User: The target is the bacterial ribonuclease P protein component.

Target sequence: MKSAPRPDRILPSRESYAFPKSLRLLKRAEFVNLKSSRRRFHTDHFILVFKSNELGTQRLGLSVSKRTGSAVRRNRMKRLLRECFRLHRPEFPAGCDTLIIGKRFEPCINLRLVEQEIESIIVSAQ

Starting nanobody, numbered sequentially along the chain: QVQLVESGGGLVQPGGSLRLSCAASGSSFSILEMGWYRQAPGEQRESVASMSDRGRIKYADSVKGRFTISRDNAKNTVALQMNSLKPEDTAVYYCHAATWDELEYDHYWGQGTQVTVSS

Predicted complex (target, then binder):
Amino acid sequence: MKSAPRPDRILPSRESYAFPKSLRLLKRAEFVNLKSSRRRFHTDHFILVFKSNELGTQRLGLSVSKRTGSAVRRNRMKRLLRECFRLHRPEFPAGCDTLIIGKRFEPCINLRLVEQEIESIIVSAQ
Amino acid sequence: QVQLVESGGGLVQPGGSLRLSCAASGSSFSILEMGWYRQAPGEQRESVASMSDRGRIKYADSVKGRFTISRDNAKNTVALQMNSLKPEDTAVYYCHAATWDELEYDHYWGQGTQVTVSS
């Protein structure tokens, strides 16, 4: 990827493998376009929305609003969701934008819980 | 803004039934989830039942098999049929709606309706 960090200084940690901007939904219009998608699925803590794109790549958008919690809590949730996407990318729908909406923060939310909830949806959404 | 109007609470004997109803109104909104929470004195508000706009239903373990949630997405209404009521079901019951508008996931609450199960 052209925007990947310089690799000789990157340690094998989640924070060292930055999520490239080319895989992120960044524009408000892109988020709004996903709002109408019929491919919308609920879990206990998240809503996943999928929409085919014309890019031939998978992209991830996150909607974790200020109402979900403090900045620290929101950033932790975003980090967990990005890590889940990175670790399980082949299981996400090919050629699709994926939007993940955080419904609420709870202290029980960790990577295992995120993986369980997200995997239950991305397998069935194929 | 979403306004929630609840009805159907009251006093019943153990083993009795009640039906709670809630209608959502307000300006332009997209309601993705509706449901019911309850709060007994001195306790935290807890989820009782919820239903998404895609038909996903969840019940608290303590009410499974006794309570039934139903939802009319076109009318933005939700109802809770409560059967085989027990004294531990005594609480204020709150209608809940969650929306996603302007990229914000928001929660709205009704005023609450008292349910009392007592002999």

Every structure here, and every binding outcome drawn from it, is computed rather than measured.

The first round is W100F+Y105E+D106Q. Binder Trp100 lies against target Lys35, Leu99 and Ile101 and hydrogen-bonds to Ser63. Binder Tyr105 rests on target Ile47, Ile101 and Lys103, and binder Asp106 forms a salt bridge with target Arg67. What is your verdict?

Expert: Unfavourable; predicted binding goes down sharply. No reliable pose emerges. Shrinking one aromatic side chain and replacing another with a charge probably spoils hydrophobic packing, though no single edit can be blamed.

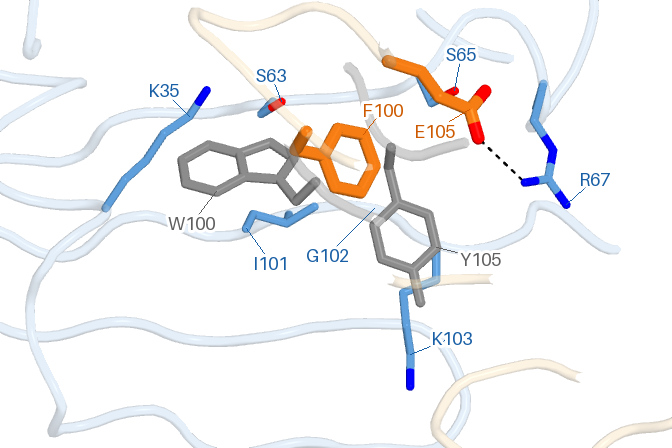
W100F and Y105E near target Lys35, Ile101 and Lys103, with old side chains gray, new ones orange and target residues blue. Throughout, dashed lines are the polar contacts of just the one model drawn; the text goes by what most predictions agree on, which may be fewer bonds.

User: Binder Leu32 touches target Ile47, while binder Asp53 pairs with target Arg40 and hydrogen-bonds to His42. What is the expected effect of L32H+D53Y?

Expert: It is expected to diminish binding greatly. The binder's placement becomes uncertain, perhaps because a nonpolar contact and a charge pair are disturbed together.

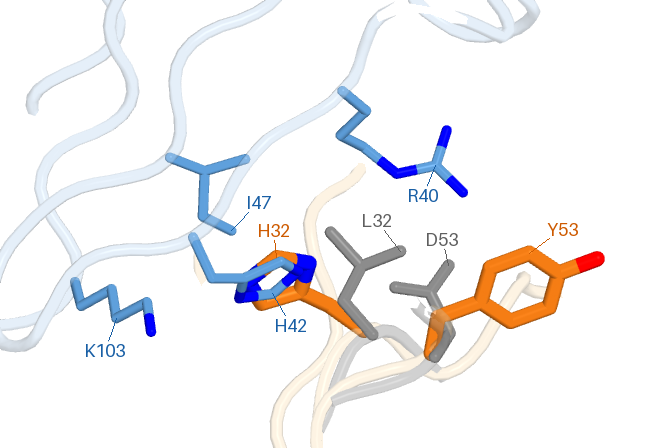
L32H+D53Y laid onto the earlier design's pose, near target Arg40, His42 and Ile47.

User: Binder Ser52 touches target His42. Binder Arg54 hydrogen-bonds to target Arg38's backbone and lies against the similarly charged Arg40. Does S52T+R54F give the target a stronger partner?

Expert: No, a far weaker one is predicted. Without a dependable pose, contacts cannot explain it, though threonine's branch or phenylalanine's rigid ring may fit poorly.

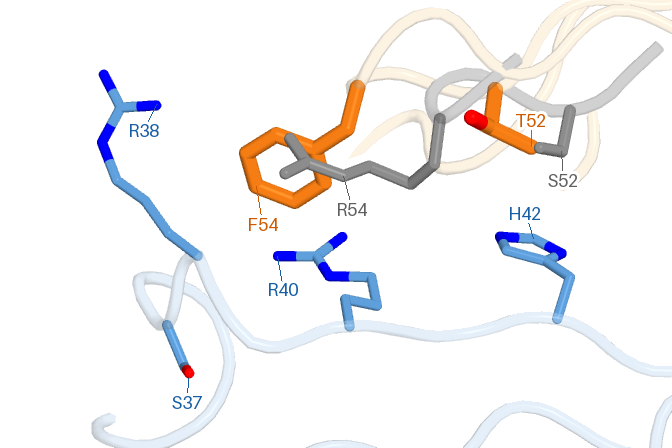
S52T+R54F near target Arg38, Arg40 and His42.

User: Is L32S+Y105R+H107V harmful or helpful? Binder Leu32 and Tyr105 both touch target Ile47, and binder His107 hydrogen-bonds to target Lys103's backbone.

Expert: Very harmful in the prediction, with no trustworthy arrangement of the complex. Plausibly, serine offers less packing, arginine brings positive charge near target Lys103, and valine's side chain cannot hydrogen-bond.

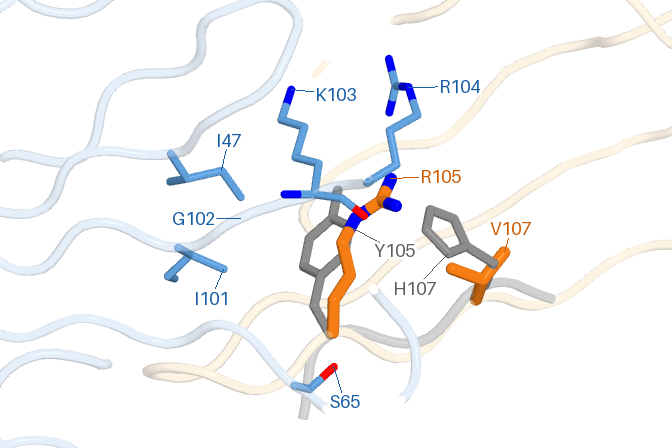
Y105R and H107V laid onto the earlier design's pose, near target Ile47, Ile101 and Lys103.

User: Evaluate D106Y, which replaces the binder aspartate that forms a salt bridge with target Arg67.

Expert: Predicted affinity increases, and this becomes the working design. Binder Tyr106 lies against target Arg67, and binder Trp100 gains a backbone hydrogen bond to target Lys35. An aromatic ring can cover arginine's flat charged group, which may outweigh the lost salt bridge.

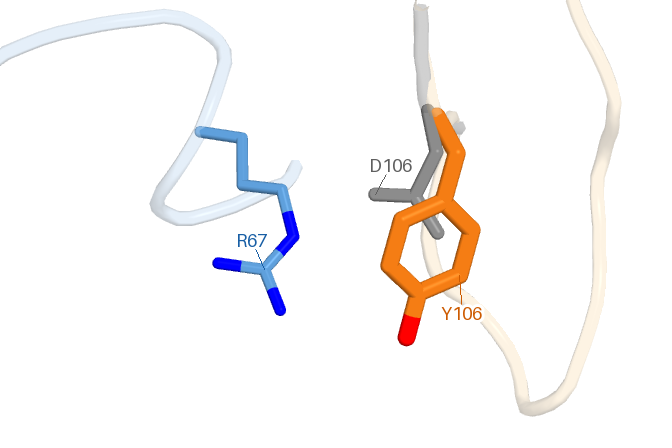
D106Y beside target Arg67.

User: Binder Arg56 hydrogen-bonds to target His42's backbone, touches His42 and Thr43, and pairs with Asp44. Binder Tyr105 sits on target Ile47, Ile101 and Lys103. What verdict would you give R56Q+Y105W?

Expert: Unfavourable; modelled binding drops steeply. The pose is unresolved, so the larger ring, the lost salt bridge or both could be responsible.

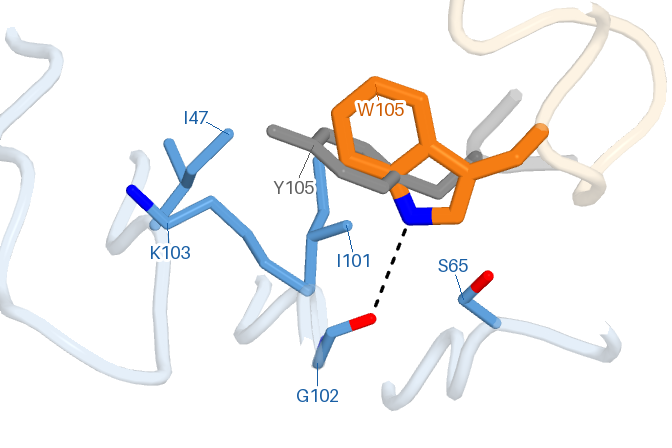
Y105W near target Ile47, Ile101 and Lys103.

User: Binder Arg54 sits by target Arg38 and Arg40, binder Arg56 touches target His42, and binder Arg56 and Lys58 both pair with target Asp44. What should R54L+R56Q+K58F do?

Expert: It is expected to enhance binding, and all three edits join the working design. Binder Leu54 nestles against target Arg38 and Arg40, Gln56 keeps the bond to target His42's backbone, and binder Phe58 makes no lasting contact. Another hydrogen bond to target His42 passes from binder Asp53 to Glu33. Removing positive charges, particularly beside target Arg40, may relieve enough repulsion to offset the lost salt bridges.

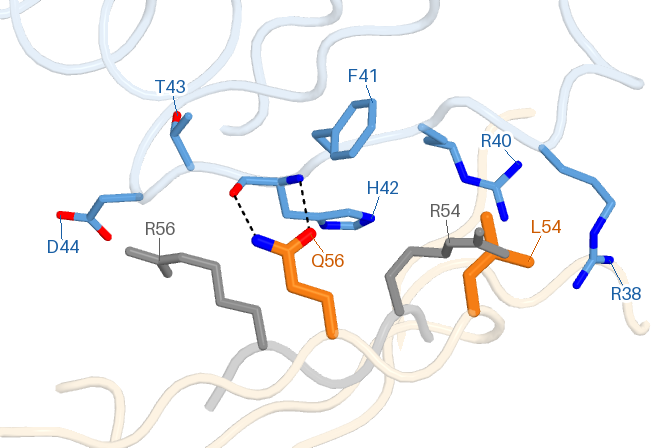
R54L and R56Q near target Arg38, Arg40, His42 and Asp44.

User: Binder Ala98 has no consistent target contact, and binder Glu102 pairs with target Arg28. Does A98G+E102D make a stronger partner than the working design?

Expert: Yes, a stronger one is predicted, and both edits are kept. Binder Asp102 retains the salt bridge, and Gly98 still has no steady partner. The contacts do not explain the gain; the CDR3 loop may simply settle more comfortably.

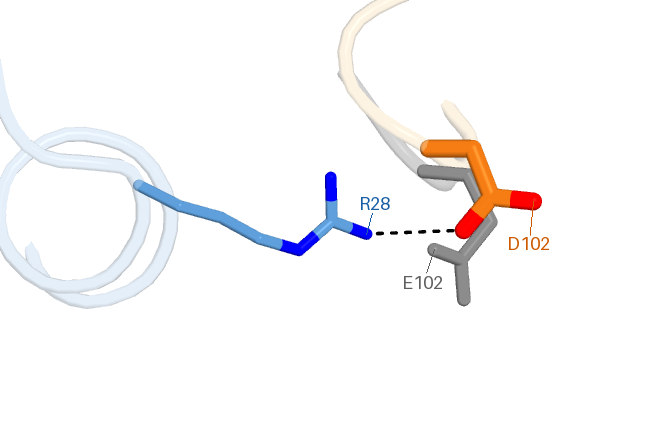
E102D beside target Arg28.

User: Binder Gln56 and His107 hydrogen-bond to the target backbone at His42 and Lys103, respectively. Is Q56T+H107Q harmful or helpful?

Expert: It is predicted to be very harmful. Binder Thr56 only grazes target His42, and Gln107 scarcely reaches target Lys103 and Arg104. Both bonds disappear, suggesting that polarity is insufficient without suitable reach and geometry.

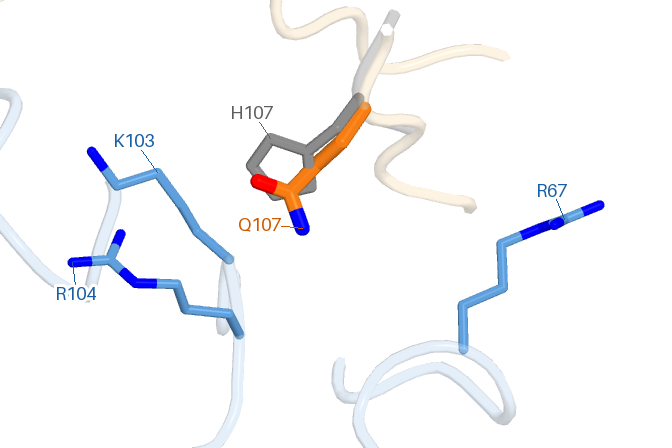
H107Q near target Lys103 and Arg104.

User: Evaluate E104D+Y106T. Binder Glu104 touches target Lys66 and hydrogen-bonds to its backbone, while binder Tyr106 leans on target Arg67.

Expert: There is no discernible effect on computed affinity, so the working design stays. Binder Asp104 keeps the backbone bond and adds a hydrogen bond to target Ser65, while Thr106 loses hold of target Arg67. Gain and loss may cancel.

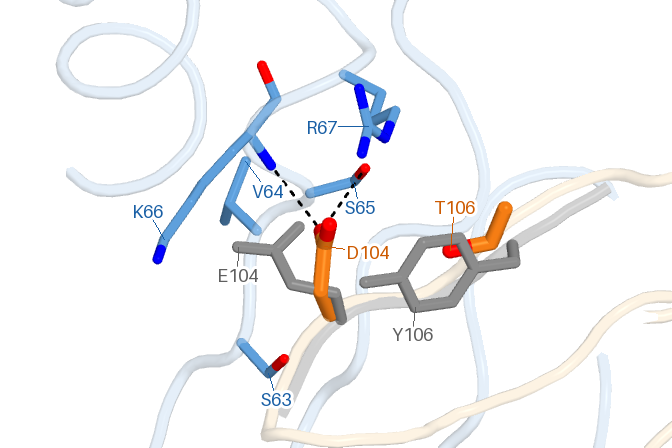
E104D+Y106T near target Ser65, Lys66 and Arg67.

User: Binder Leu32 now only brushes target Arg40, His42 and Ile47. Binder Glu33 touches target His42 and pairs with Lys103. What is your verdict on L32D+E33D?

Expert: Unfavourable; predicted binding falls a long way, leaving no credible pose. Binder Asp33 may be too short for the salt bridge, and Asp32 would put charge near the target's nonpolar Ile47.

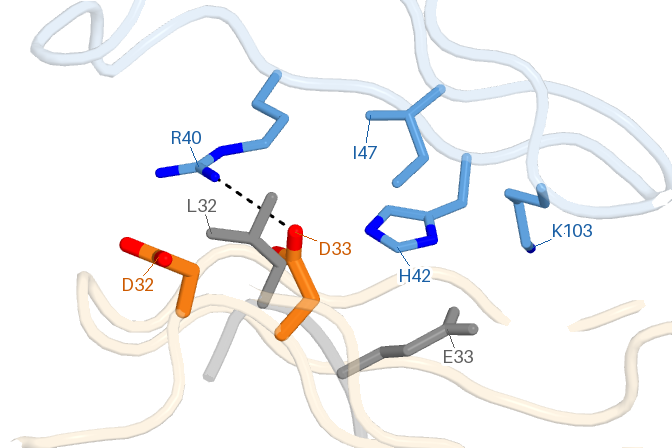
L32D+E33D near target His42, Ile47 and Lys103.

User: Binder Ser52 rests against target His42. What effect is expected from S52Q?

Expert: It is expected to diminish binding. Binder Gln52 still touches target His42, but binder Gln56 stops packing there and gains a hydrogen bond to target Arg40's backbone. The longer side chain probably crowds its neighbour.

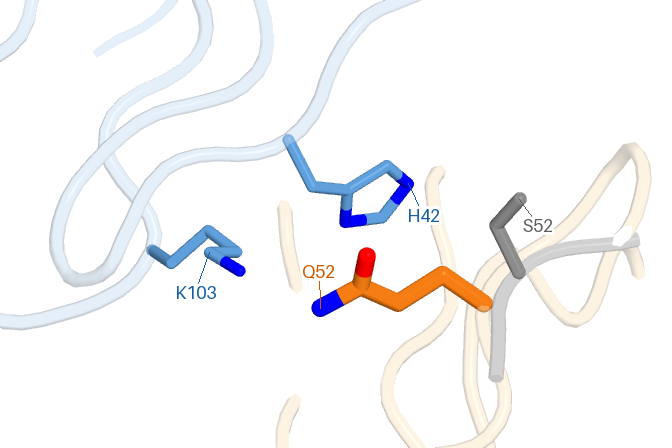
S52Q near target His42 and Lys103.

User: Binder Asp101 has no persistent target contact in the working design. Does D101E make a stronger partner?

Expert: No, an equivalent one is predicted, and the edit is not kept. Binder Glu101 also finds no regular partner, so extra length with the same charge seems to matter little.

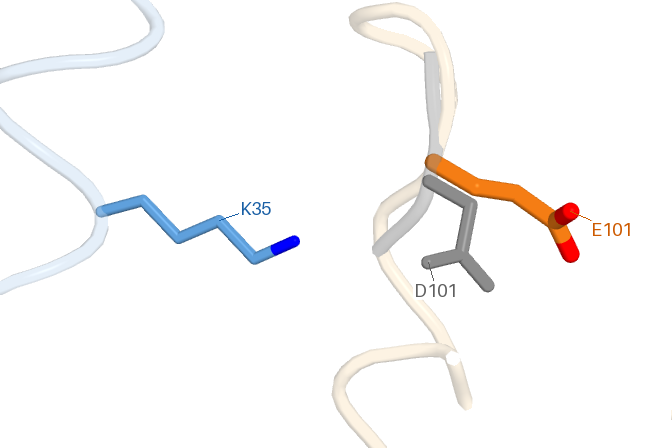
D101E near target Lys35.

User: Is L32M+L103F+Y105L harmful or helpful? Binder Leu32 skims the target, and binder Tyr105 covers target Ile47, Ile101 and Lys103. Binder Leu103 touches target Arg28 and Phe31, with a backbone hydrogen bond to Ser63.

Expert: Severely harmful, as modelled, with no settled pose. All three replacements are hydrophobic, which suggests that shape matters as well as greasiness.

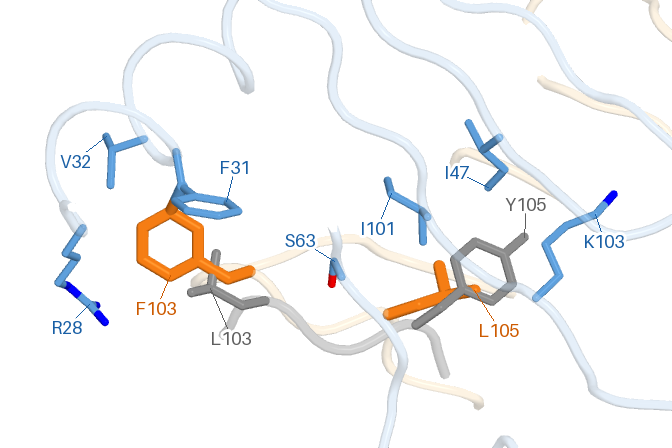
L103F and Y105L near target Arg28, Phe31, Ile47 and Ile101.

User: Evaluate L54F+Y105W. Binder Leu54 contacts target Arg38 and Arg40, and binder Tyr105 contacts target Ile47, Ile101 and Lys103.

Expert: Predicted affinity decreases. Binder Phe54 touches only target Arg40, while Trp105 keeps tyrosine's partners. Binder Leu32 and Phe58 gain packing against target Arg40 and Asp44, respectively. The bulkier rings may fit less well, consistent with their earlier rounds, but neither is tested alone.

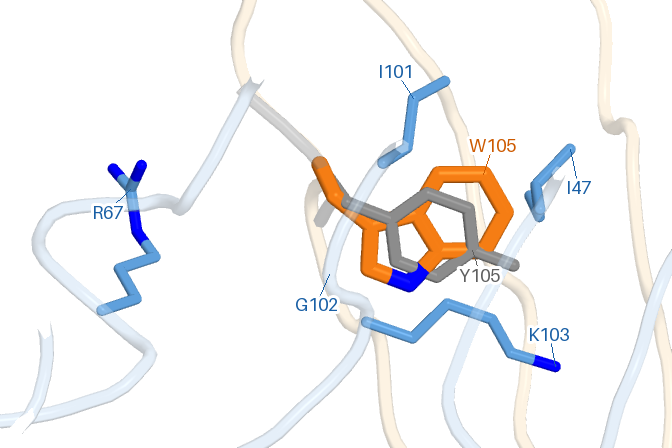
Y105W near target Ile47, Ile101 and Lys103.

User: Which design is best overall?

Expert: The working design carrying R54L+R56Q+K58F+A98G+E102D+D106Y. It is predicted to bind far better than the start, with a confidently modelled interface.

Its sequence: QVQLVESGGGLVQPGGSLRLSCAASGSSFSILEMGWYRQAPGEQRESVASMSDLGQIFYADSVKGRFTISRDNAKNTVALQMNSLKPEDTAVYYCHAGTWDDLEYYHYWGQGTQVTVSS

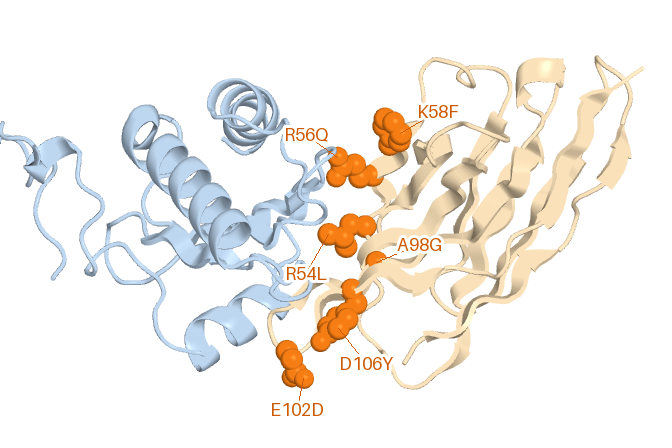
The final complex, target pale blue and binder pale orange, with side chains that differ from the start as orange spheres.

User: What does this target want from a binder?

Expert: The predictions favour well-fitted hydrophobic side chains in the binder's CDR3: Trp100 against target Lys35, Leu99 and Ile101, Leu103 against target Phe31, and Tyr105 across target Ile47 and Ile101. Tyrosine at binder position 106, against target Arg67, is the only gain traced to a single edit.

Around these, they favour acidic or neutral residues facing the target's positive charges. Binder Glu33, Asp53 and Asp102 pair with target Lys103, Arg40 and Arg28, respectively, and binder Leu54 lies along target Arg38 and Arg40. Binder Gln56 and His107 supply hydrogen bonds to the target backbone, while small Ser52 fits beside target His42. Binder positions 101 and 104 appear to accept either acidic residue.

The predictions argue against lengthening binder residue 52. With less certainty, because the edits come in combination, they also discourage positive charge at binder position 54, shortening Glu33, giving up the backbone hydrogen bonds, and replacing Leu32 or Tyr105.